The target was a DUF6894 domain-containing protein from Brevundimonas.

Target sequence: MATYDFILSGVDAEMSLEGAASTDAEAWREAILFLSEMLREKPVREGGAFSLQIIVRNEGREICRVGASAH

Starting nanobody, numbered sequentially rather than by an antibody scheme: EVQLVESGGGLVQPGGSLTLSCAASGSVNSNFWYAWYRQAPGKKRELVAGITPSDFPLMMDSVKGRFTISRDNAKNSVYLQMNSLRAEDTAVYYCAADDVDEDGFWYWGQGTLVTVSS

In silico complex, binder last:
């Protein structure tokens, strides 16, 4: 198991969260699921744009970043 | 339909510990995401921790090492162990859940108050 940081931005304040995964591929899949749940948590913003991004890092090395936006 | 009931909140001194529990009932299954959010007076609700259907925990950095999220699928329950509590942790804590296999929005509990004060 390795420790991964999940940096969530596009909310009121940028957040960093930690999770454990066996591989980079597992961490990537969990980031996709996390992004999808955050999108389902946030109602569509009326009249506004949004941007939501999760950056996955292992010991400072960026594994991936996933996101969604509307303008 | 799903109901979430939080418990375990209360008044605690700085450095103290509390365990929050969230019991889910209704049409629950093992594919649920669970999360704990908190909302302090005058602030927006913020995510504290989440746990995926595969028991993958995610913890806000400001609480990692102090808080631990876990789930017990046999009891349809989610727990937040809070240690080394600080005044800044004072908030109403909400359990939230989403069925990743269904169209819909997250279900929310009514909240449980945690007050950290001397």
């Amino acid at each position: 198991m390795a420790t991964y940081d999940f940096i969530l931005s596009g909310v009121d304040a940028e957040m960093s969260l930690e999770g454990a995964a066996s591989t980079d591929a597992e961490a990537w899949r969990e980031a996709i699921l996390f992004l999808s749940e955050m999108l389902r948590e946030k109602p569509v913003r009326e009249g506004g744009a949004f941007s939501l991004q999760i950056i996955v890092r292992n010991e400072g090395r960026e594994i991936c970043r996933v996101g969604a936006s509307a303008h | 339909e799903v109901q979430l009931v939080e418990s375990g909140g209360g008044l605690v001194q700085p450095g103290g510990s509390l365990t929050l529990s969230c019991a889910a009932s209704g049409s629950v299954n093992s594919n649920f995401w669970y999360a704990w959010y908190r909302q302090a007076p005058g602030k927006k609700r913020e995510l504290v921790a989440g746990i995926t259907p595969s028991d993958f925990p995610l913890m806000m950095d400001s609480v990692k090492g102090r808080f631990t999220i876990s789930r017990d699928n046999a009891k349809n329950s989610v727990y937040l162990q809070m240690n080394s509590l600080r005044a800044e942790d004072t908030a109403v804590y909400y359990c939230a859940a989403d069925d990743v296999d269904e169209d819909g929005f997250w279900y929310w509990g009514q909240g449980t108050l945690v007050t950290v004060s001397s």

All structures and binding effects described here were computed, not measured.

The first mutant combined F56Y and L58V in the binder's CDR2, and of the two, the starting sequence and this mutant, the better predicted binder was the starting sequence. The changes added a hydroxyl to an aromatic ring and shortened an aliphatic side chain. Neither protein could be placed reliably on the target, so contacts could not explain the difference. The starting design remained the parent sequence, the best so far and the basis for the next mutant.

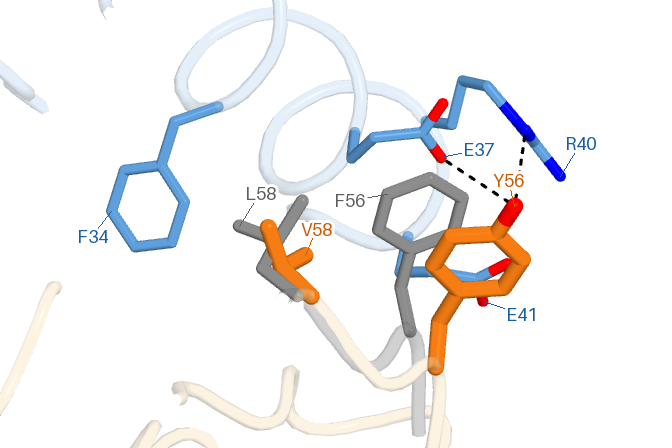
F56Y and L58V near target F34, E37, R40 and E41, with the old binder laid onto the new pose (old side chains gray, new ones orange, target residues blue). Each close-up shows one of several predicted models, with close polar atoms joined by dashes; a bond that most other predictions lack is treated as absent in the text.

Where T52S in CDR2 and E102D in CDR3 were made, predicted affinity climbed sharply, and a well-defined complex emerged. Binder S52 formed a hydrogen bond to E30 on a target helix, and D102 made a backbone hydrogen bond to target R40. Each change removed a carbon while keeping the polar group, which may have eased the fit, though their contributions could not be separated. Both were carried forward.

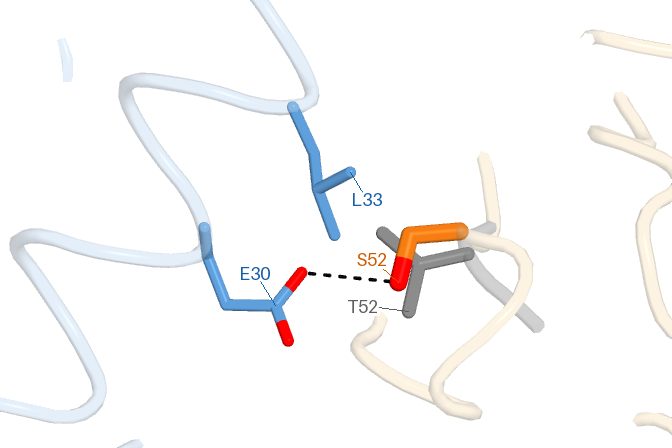
T52S with target E30 and L33.

For W33G in CDR1 with F105Y in CDR3, modelled binding deteriorated greatly relative to the parent sequence. Binder W33 had rested against the helical target residues L33, F34 and E37, whereas F105 had only grazed R40. The mutant had no dependable binding mode. Removing the large indole seemed the likelier cause, but the pairing left that unproven.

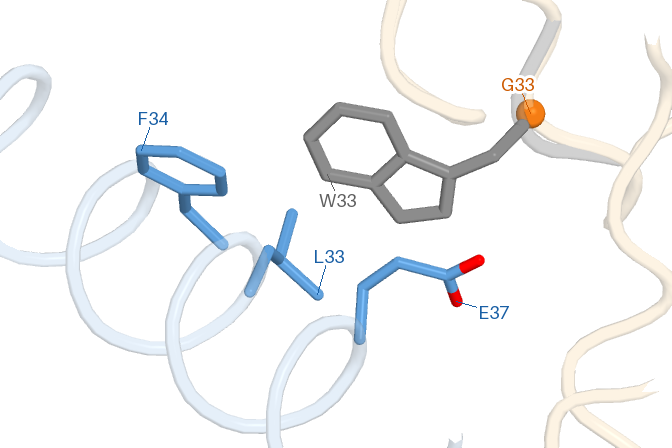
W33G with target L33, F34 and E37, the mutant laid onto the parent's pose.

The W106Y mutant, altered in CDR3, was predicted to bind about as tightly as the parent sequence. Tryptophan had touched target E37 and E41, and the smaller tyrosine kept only E41. Binder D98 gained packing against target R40, while V100 lost its backbone hydrogen bond to that residue. Another aromatic ring appeared adequate here, but the change was not kept.

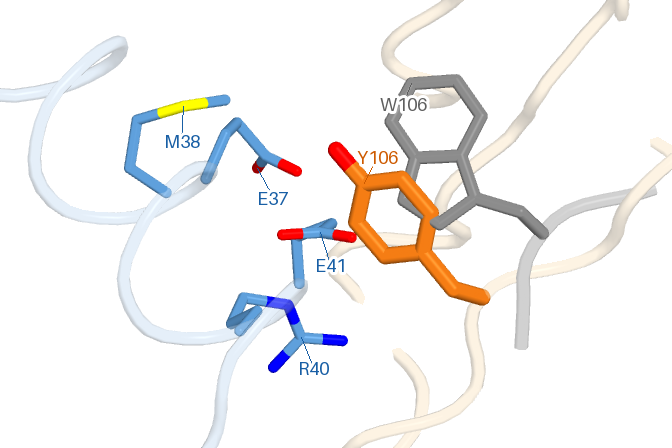
W106Y with target E37, M38, R40 and E41.

Between the parent sequence and the mutant carrying F56R and L58A, the better predicted binder was the parent by far. Binder F56 had lain against target F6, the strand segment G19, A20 and A21, and helical E30, while L58 had met target F6, L17 and F34. With a charge at one position and only a methyl group at the other, no reliable complex was obtained, probably because this largely nonpolar patch had lost its cover.

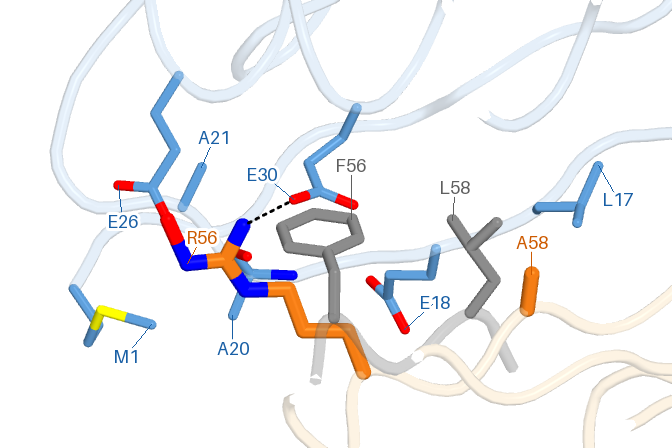
F56R and L58A with target M1, L17, E18, A20, A21, E26 and E30.

When F56P was made alone, computed affinity fell steeply. The arrangement in which the phenyl ring had spanned target F6, G19 to A21 and E30 gave way to an uncertain one. Glycine and alanine leave a strand's backbone accessible to a flat ring, and proline presumably could not reach across that surface, besides possibly distorting CDR2. This single change showed that position 56 mattered in its own right.

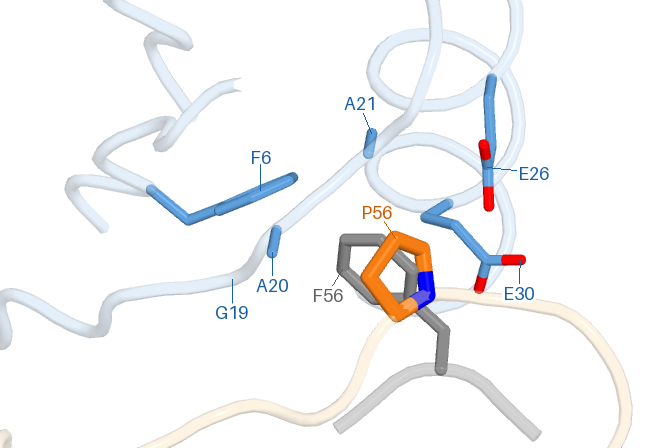
F56P with target F6, G19, A20, A21, E26 and E30, the mutant laid onto the parent's pose.

With F56G and the CDR3 change D98E, predicted binding deteriorated severely, and the binder's placement was again unresolved. Glycine removed the ring from the patch around target F6. Glutamate lengthened D98, which had formed a salt bridge with target R40 while pressing against the like-charged E37. The missing ring might have sufficed for the loss, so this mutant said little about D98E.

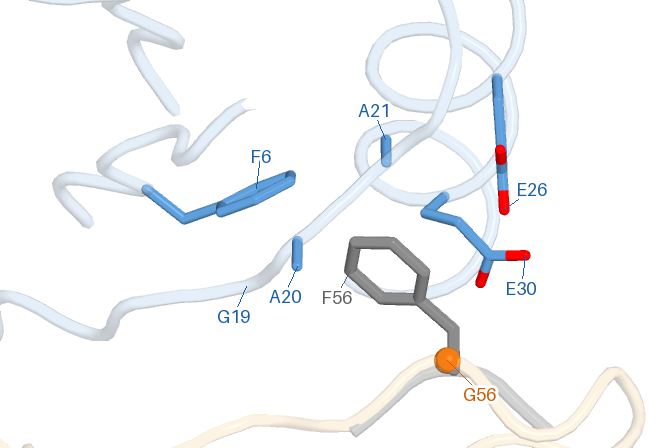
F56G with target F6, G19, A20, A21, E26 and E30, the mutant superposed on the parent's pose.

The modelled complex of the D102K mutant was about as tight as that of the parent sequence. Aspartate and lysine each made a backbone hydrogen bond to target R40. Reversing a charge near arginine might seem costly, but a main-chain bond can be indifferent to the side chain, which probably explained the tolerance. D102 was retained.

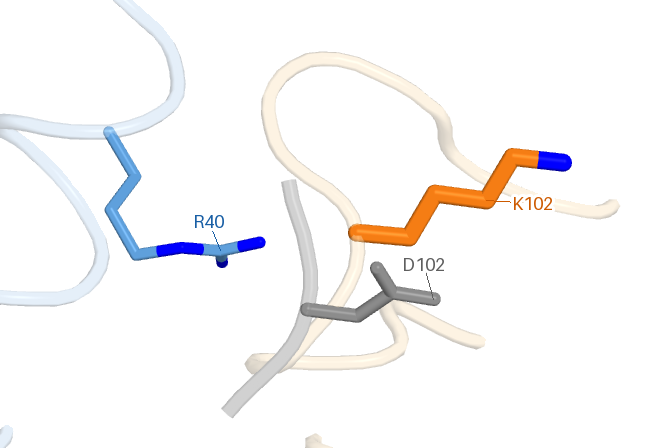
D102K with target R40.

Of the parent sequence and the mutant with W33V and D98L, the parent was expected to bind much better. Valine offered far less surface than tryptophan to target L33, F34 and E37. Leucine removed a negative charge beside target E37, but also the means of pairing with R40. The mutant could not be positioned with confidence, and either change might have been responsible.

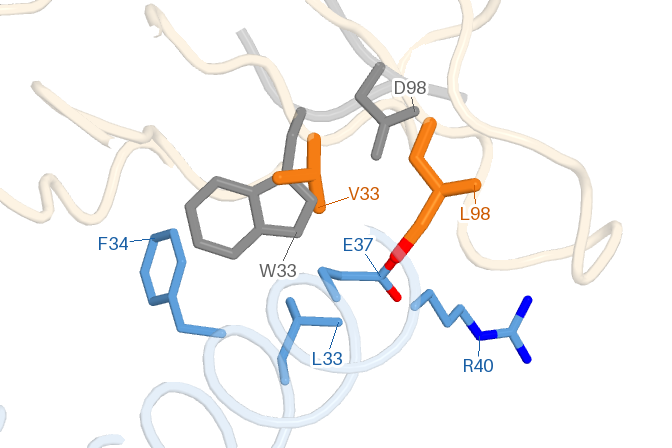
W33V and D98L with target L33, F34, E37 and R40.

Where M59F in CDR2 accompanied W106Q, predicted affinity dropped a long way. Binder M59 had shared a main-chain hydrogen bond with E18 on a target strand, and W106 had leaned on target E37 and E41. No trustworthy geometry remained. Since phenylalanine could in principle keep a backbone bond, suspicion fell on the lost ring at 106, although added bulk at 59 could not be excluded.

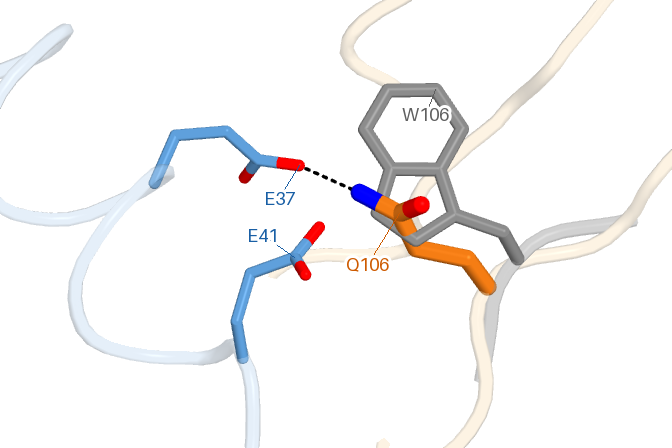
W106Q with target E37 and E41.

For M59R, computed binding improved relative to the parent sequence. Arginine preserved the main-chain bond to target E18 and added both packing and a salt bridge with that glutamate, a plausible source of the gain in this background. Elsewhere, binder P53 came against target L33, and W106 lost touch with target E41. R59 entered the parent sequence.

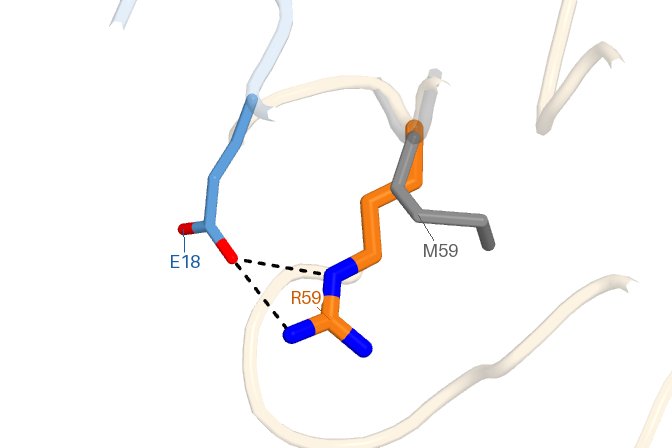
M59R with target E18.

The W33Y mutant was predicted to bind more tightly than this new parent sequence. Tyrosine held on to target L33 and E37 but gave up F34. The binder's framework became more involved: L47 met target F34, Y37 met target E41, and K44 formed a salt bridge with target D12. Meanwhile, binder P53, S54 and M60 lost their contacts with target L33, E30 and L17, respectively. The smaller ring may have let the whole binder settle more favorably, and Y33 was carried forward.

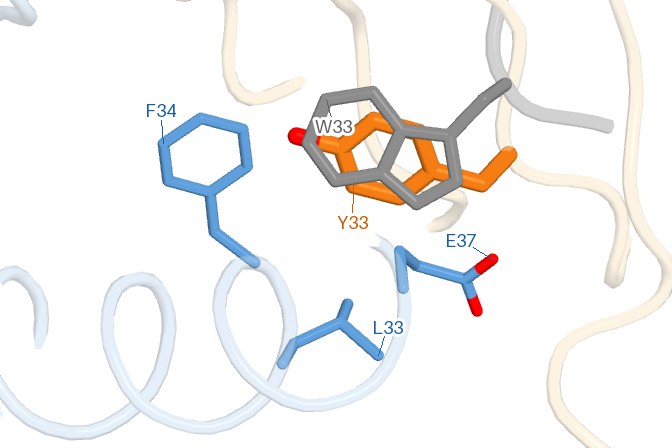
W33Y with target L33, F34 and E37.

When S52T and the CDR3 change V100Q were compared together against the parent sequence, the parent was much the better predicted binder. Threonine kept the hydrogen bond to target E30. Glutamine exchanged valine's nonpolar contact with target L33 for hydrogen bonds to S36 and E37 and packing on E37. Binder Y33 shifted from target L33 to F34, and S54 and M60 regained their earlier contacts, while Y37 and R59 lost packing against target E41 and E18. Uncovering L33, or crowding from threonine's methyl group, may have outweighed the new hydrogen bonds.

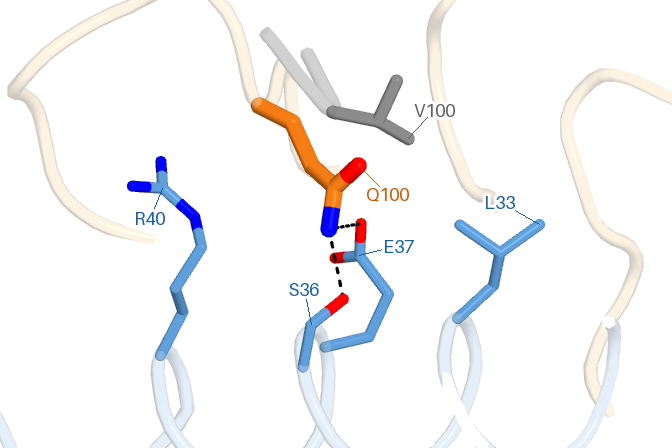
V100Q with target L33, S36, E37 and R40.

Where F56R and D98R were made, modelled affinity plunged, and no convincing complex was found. One arginine replaced the ring that had covered target F6 and G19 to A21. The other might have complemented target E37, but it put a positive charge where aspartate had paired with R40. Both changes were plausible liabilities.

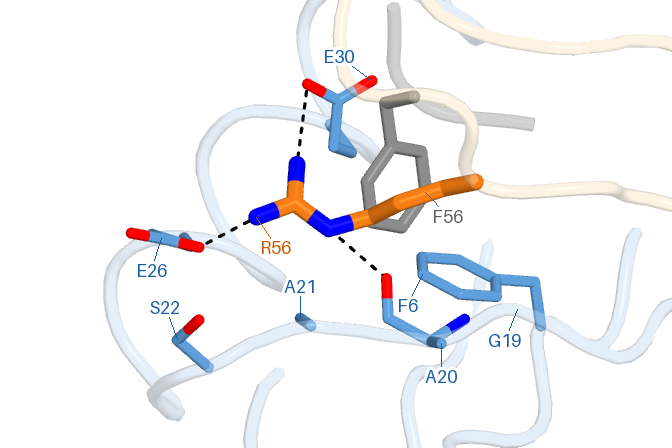
F56R with target F6, G19, A20, A21, S22, E26 and E30.

With F105Y and W106S, predicted binding deteriorated relative to the parent sequence. In that parent, F105 touched target R45, and W106 lay across target E37, M38 and E41 while hydrogen bonding to the E37 backbone. Y105 made no lasting contact and S106 merely brushed E41. Binder D98 gained packing against target R40, apparently too little to make up for the lost aromatic contacts.

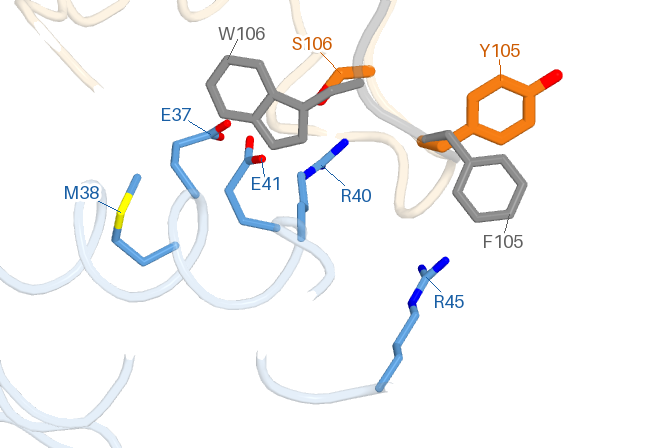
W106S and F105Y with target E37, M38, R40, E41 and R45.

The mutant combining R59M and F105E formed a tighter predicted complex than the parent sequence. Methionine kept the main-chain bond to target E18 but surrendered the salt bridge and packing. E105 lost phenylalanine's contact with target R45 and found no stable partner, while binder L58 regained target L17. These contacts did not readily explain the improvement, though they showed that the salt bridge at 59 was dispensable here. Both changes were kept.

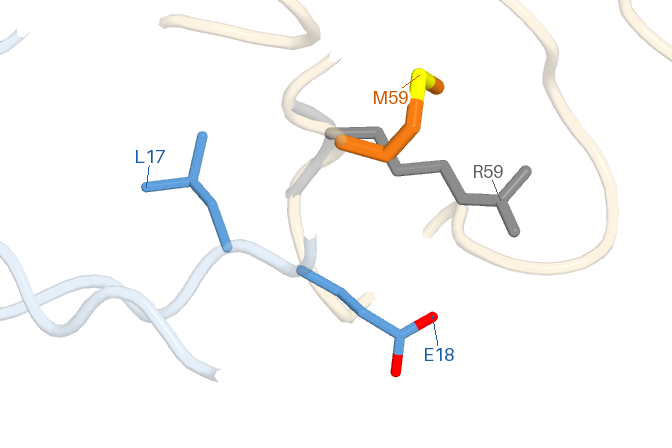
R59M with target L17 and E18.

Of the parent sequence and the D98E mutant, the parent was the better computed binder by a wide margin. Glutamate retained the salt bridge with target R40 and the close approach to E37, and it added packing on R40. However, the binder's framework R45 lost its salt bridge with target E41. An extra methylene may have been enough to disturb this crowded group of charges.

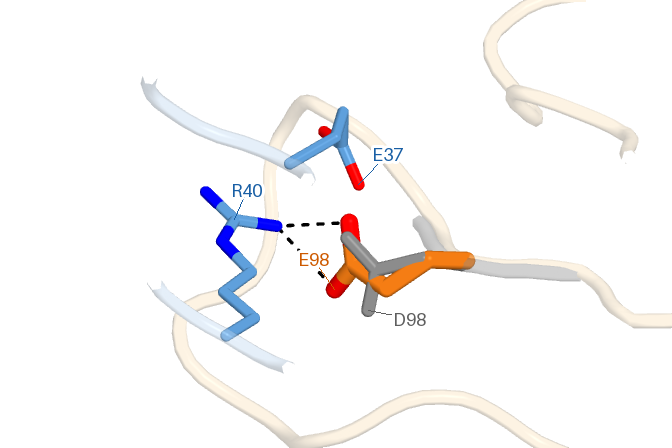
D98E with target E37 and R40.

The best design of the series was therefore the one produced by R59M and F105E. It differed from the start by W33Y, T52S, E102D and F105E, was predicted to bind far better, and had a confidently modelled interface.

Final sequence: EVQLVESGGGLVQPGGSLTLSCAASGSVNSNFYYAWYRQAPGKKRELVAGISPSDFPLMMDSVKGRFTISRDNAKNSVYLQMNSLRAEDTAVYYCAADDVDDDGEWYWGQGTLVTVSS

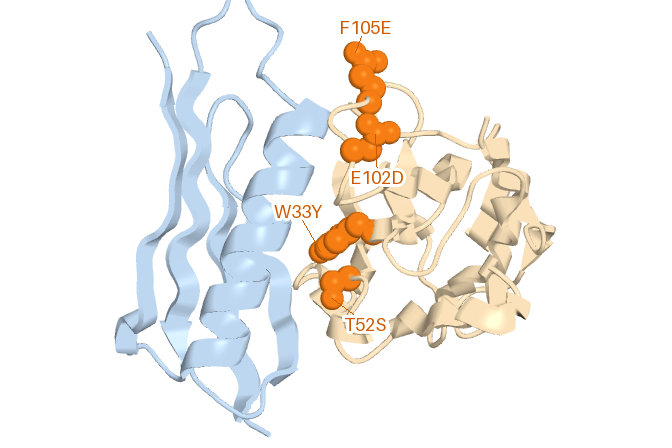
The whole final complex, with the target pale blue, the binder pale orange and the side chains that differ from the start as orange spheres.

On the target's strands, the predictions favored hydrophobic cover from CDR2, with F56 over target F6 and G19 to A21, and L58 against target F6, L17 and F34. Every mutant that replaced F56 fared worse, though only proline was tried alone. Beside this patch, binder M59 and D61 made main-chain bonds with target E18 and S16, and either methionine or arginine could serve at 59. Framework L47 and M60 covered target M15, and K64 paired with target E18, but these positions were not varied.

On the helical surface, the predictions favored an aromatic residue at binder position 33, tyrosine over tryptophan, and another at 106, where the two were comparable. They also favored S52 beside target E30 and nonpolar V100 on target L33, although neither was tested alone. Target R40 was best held by a short aspartate at 98, together with backbone bonds from binder positions 99, 102 and 104, while framework Y37, R45 and W108 surrounded target E41. Position 102 tolerated either charge, and 105 did not need a ring.

The changes to avoid, by these predictions, were those that removed the rings at 33, 56 or 106, or that lengthened D98 or took away its negative charge. Much of that evidence came from paired changes, and extra hydrogen bonds or packing did not by themselves ensure tighter predicted binding.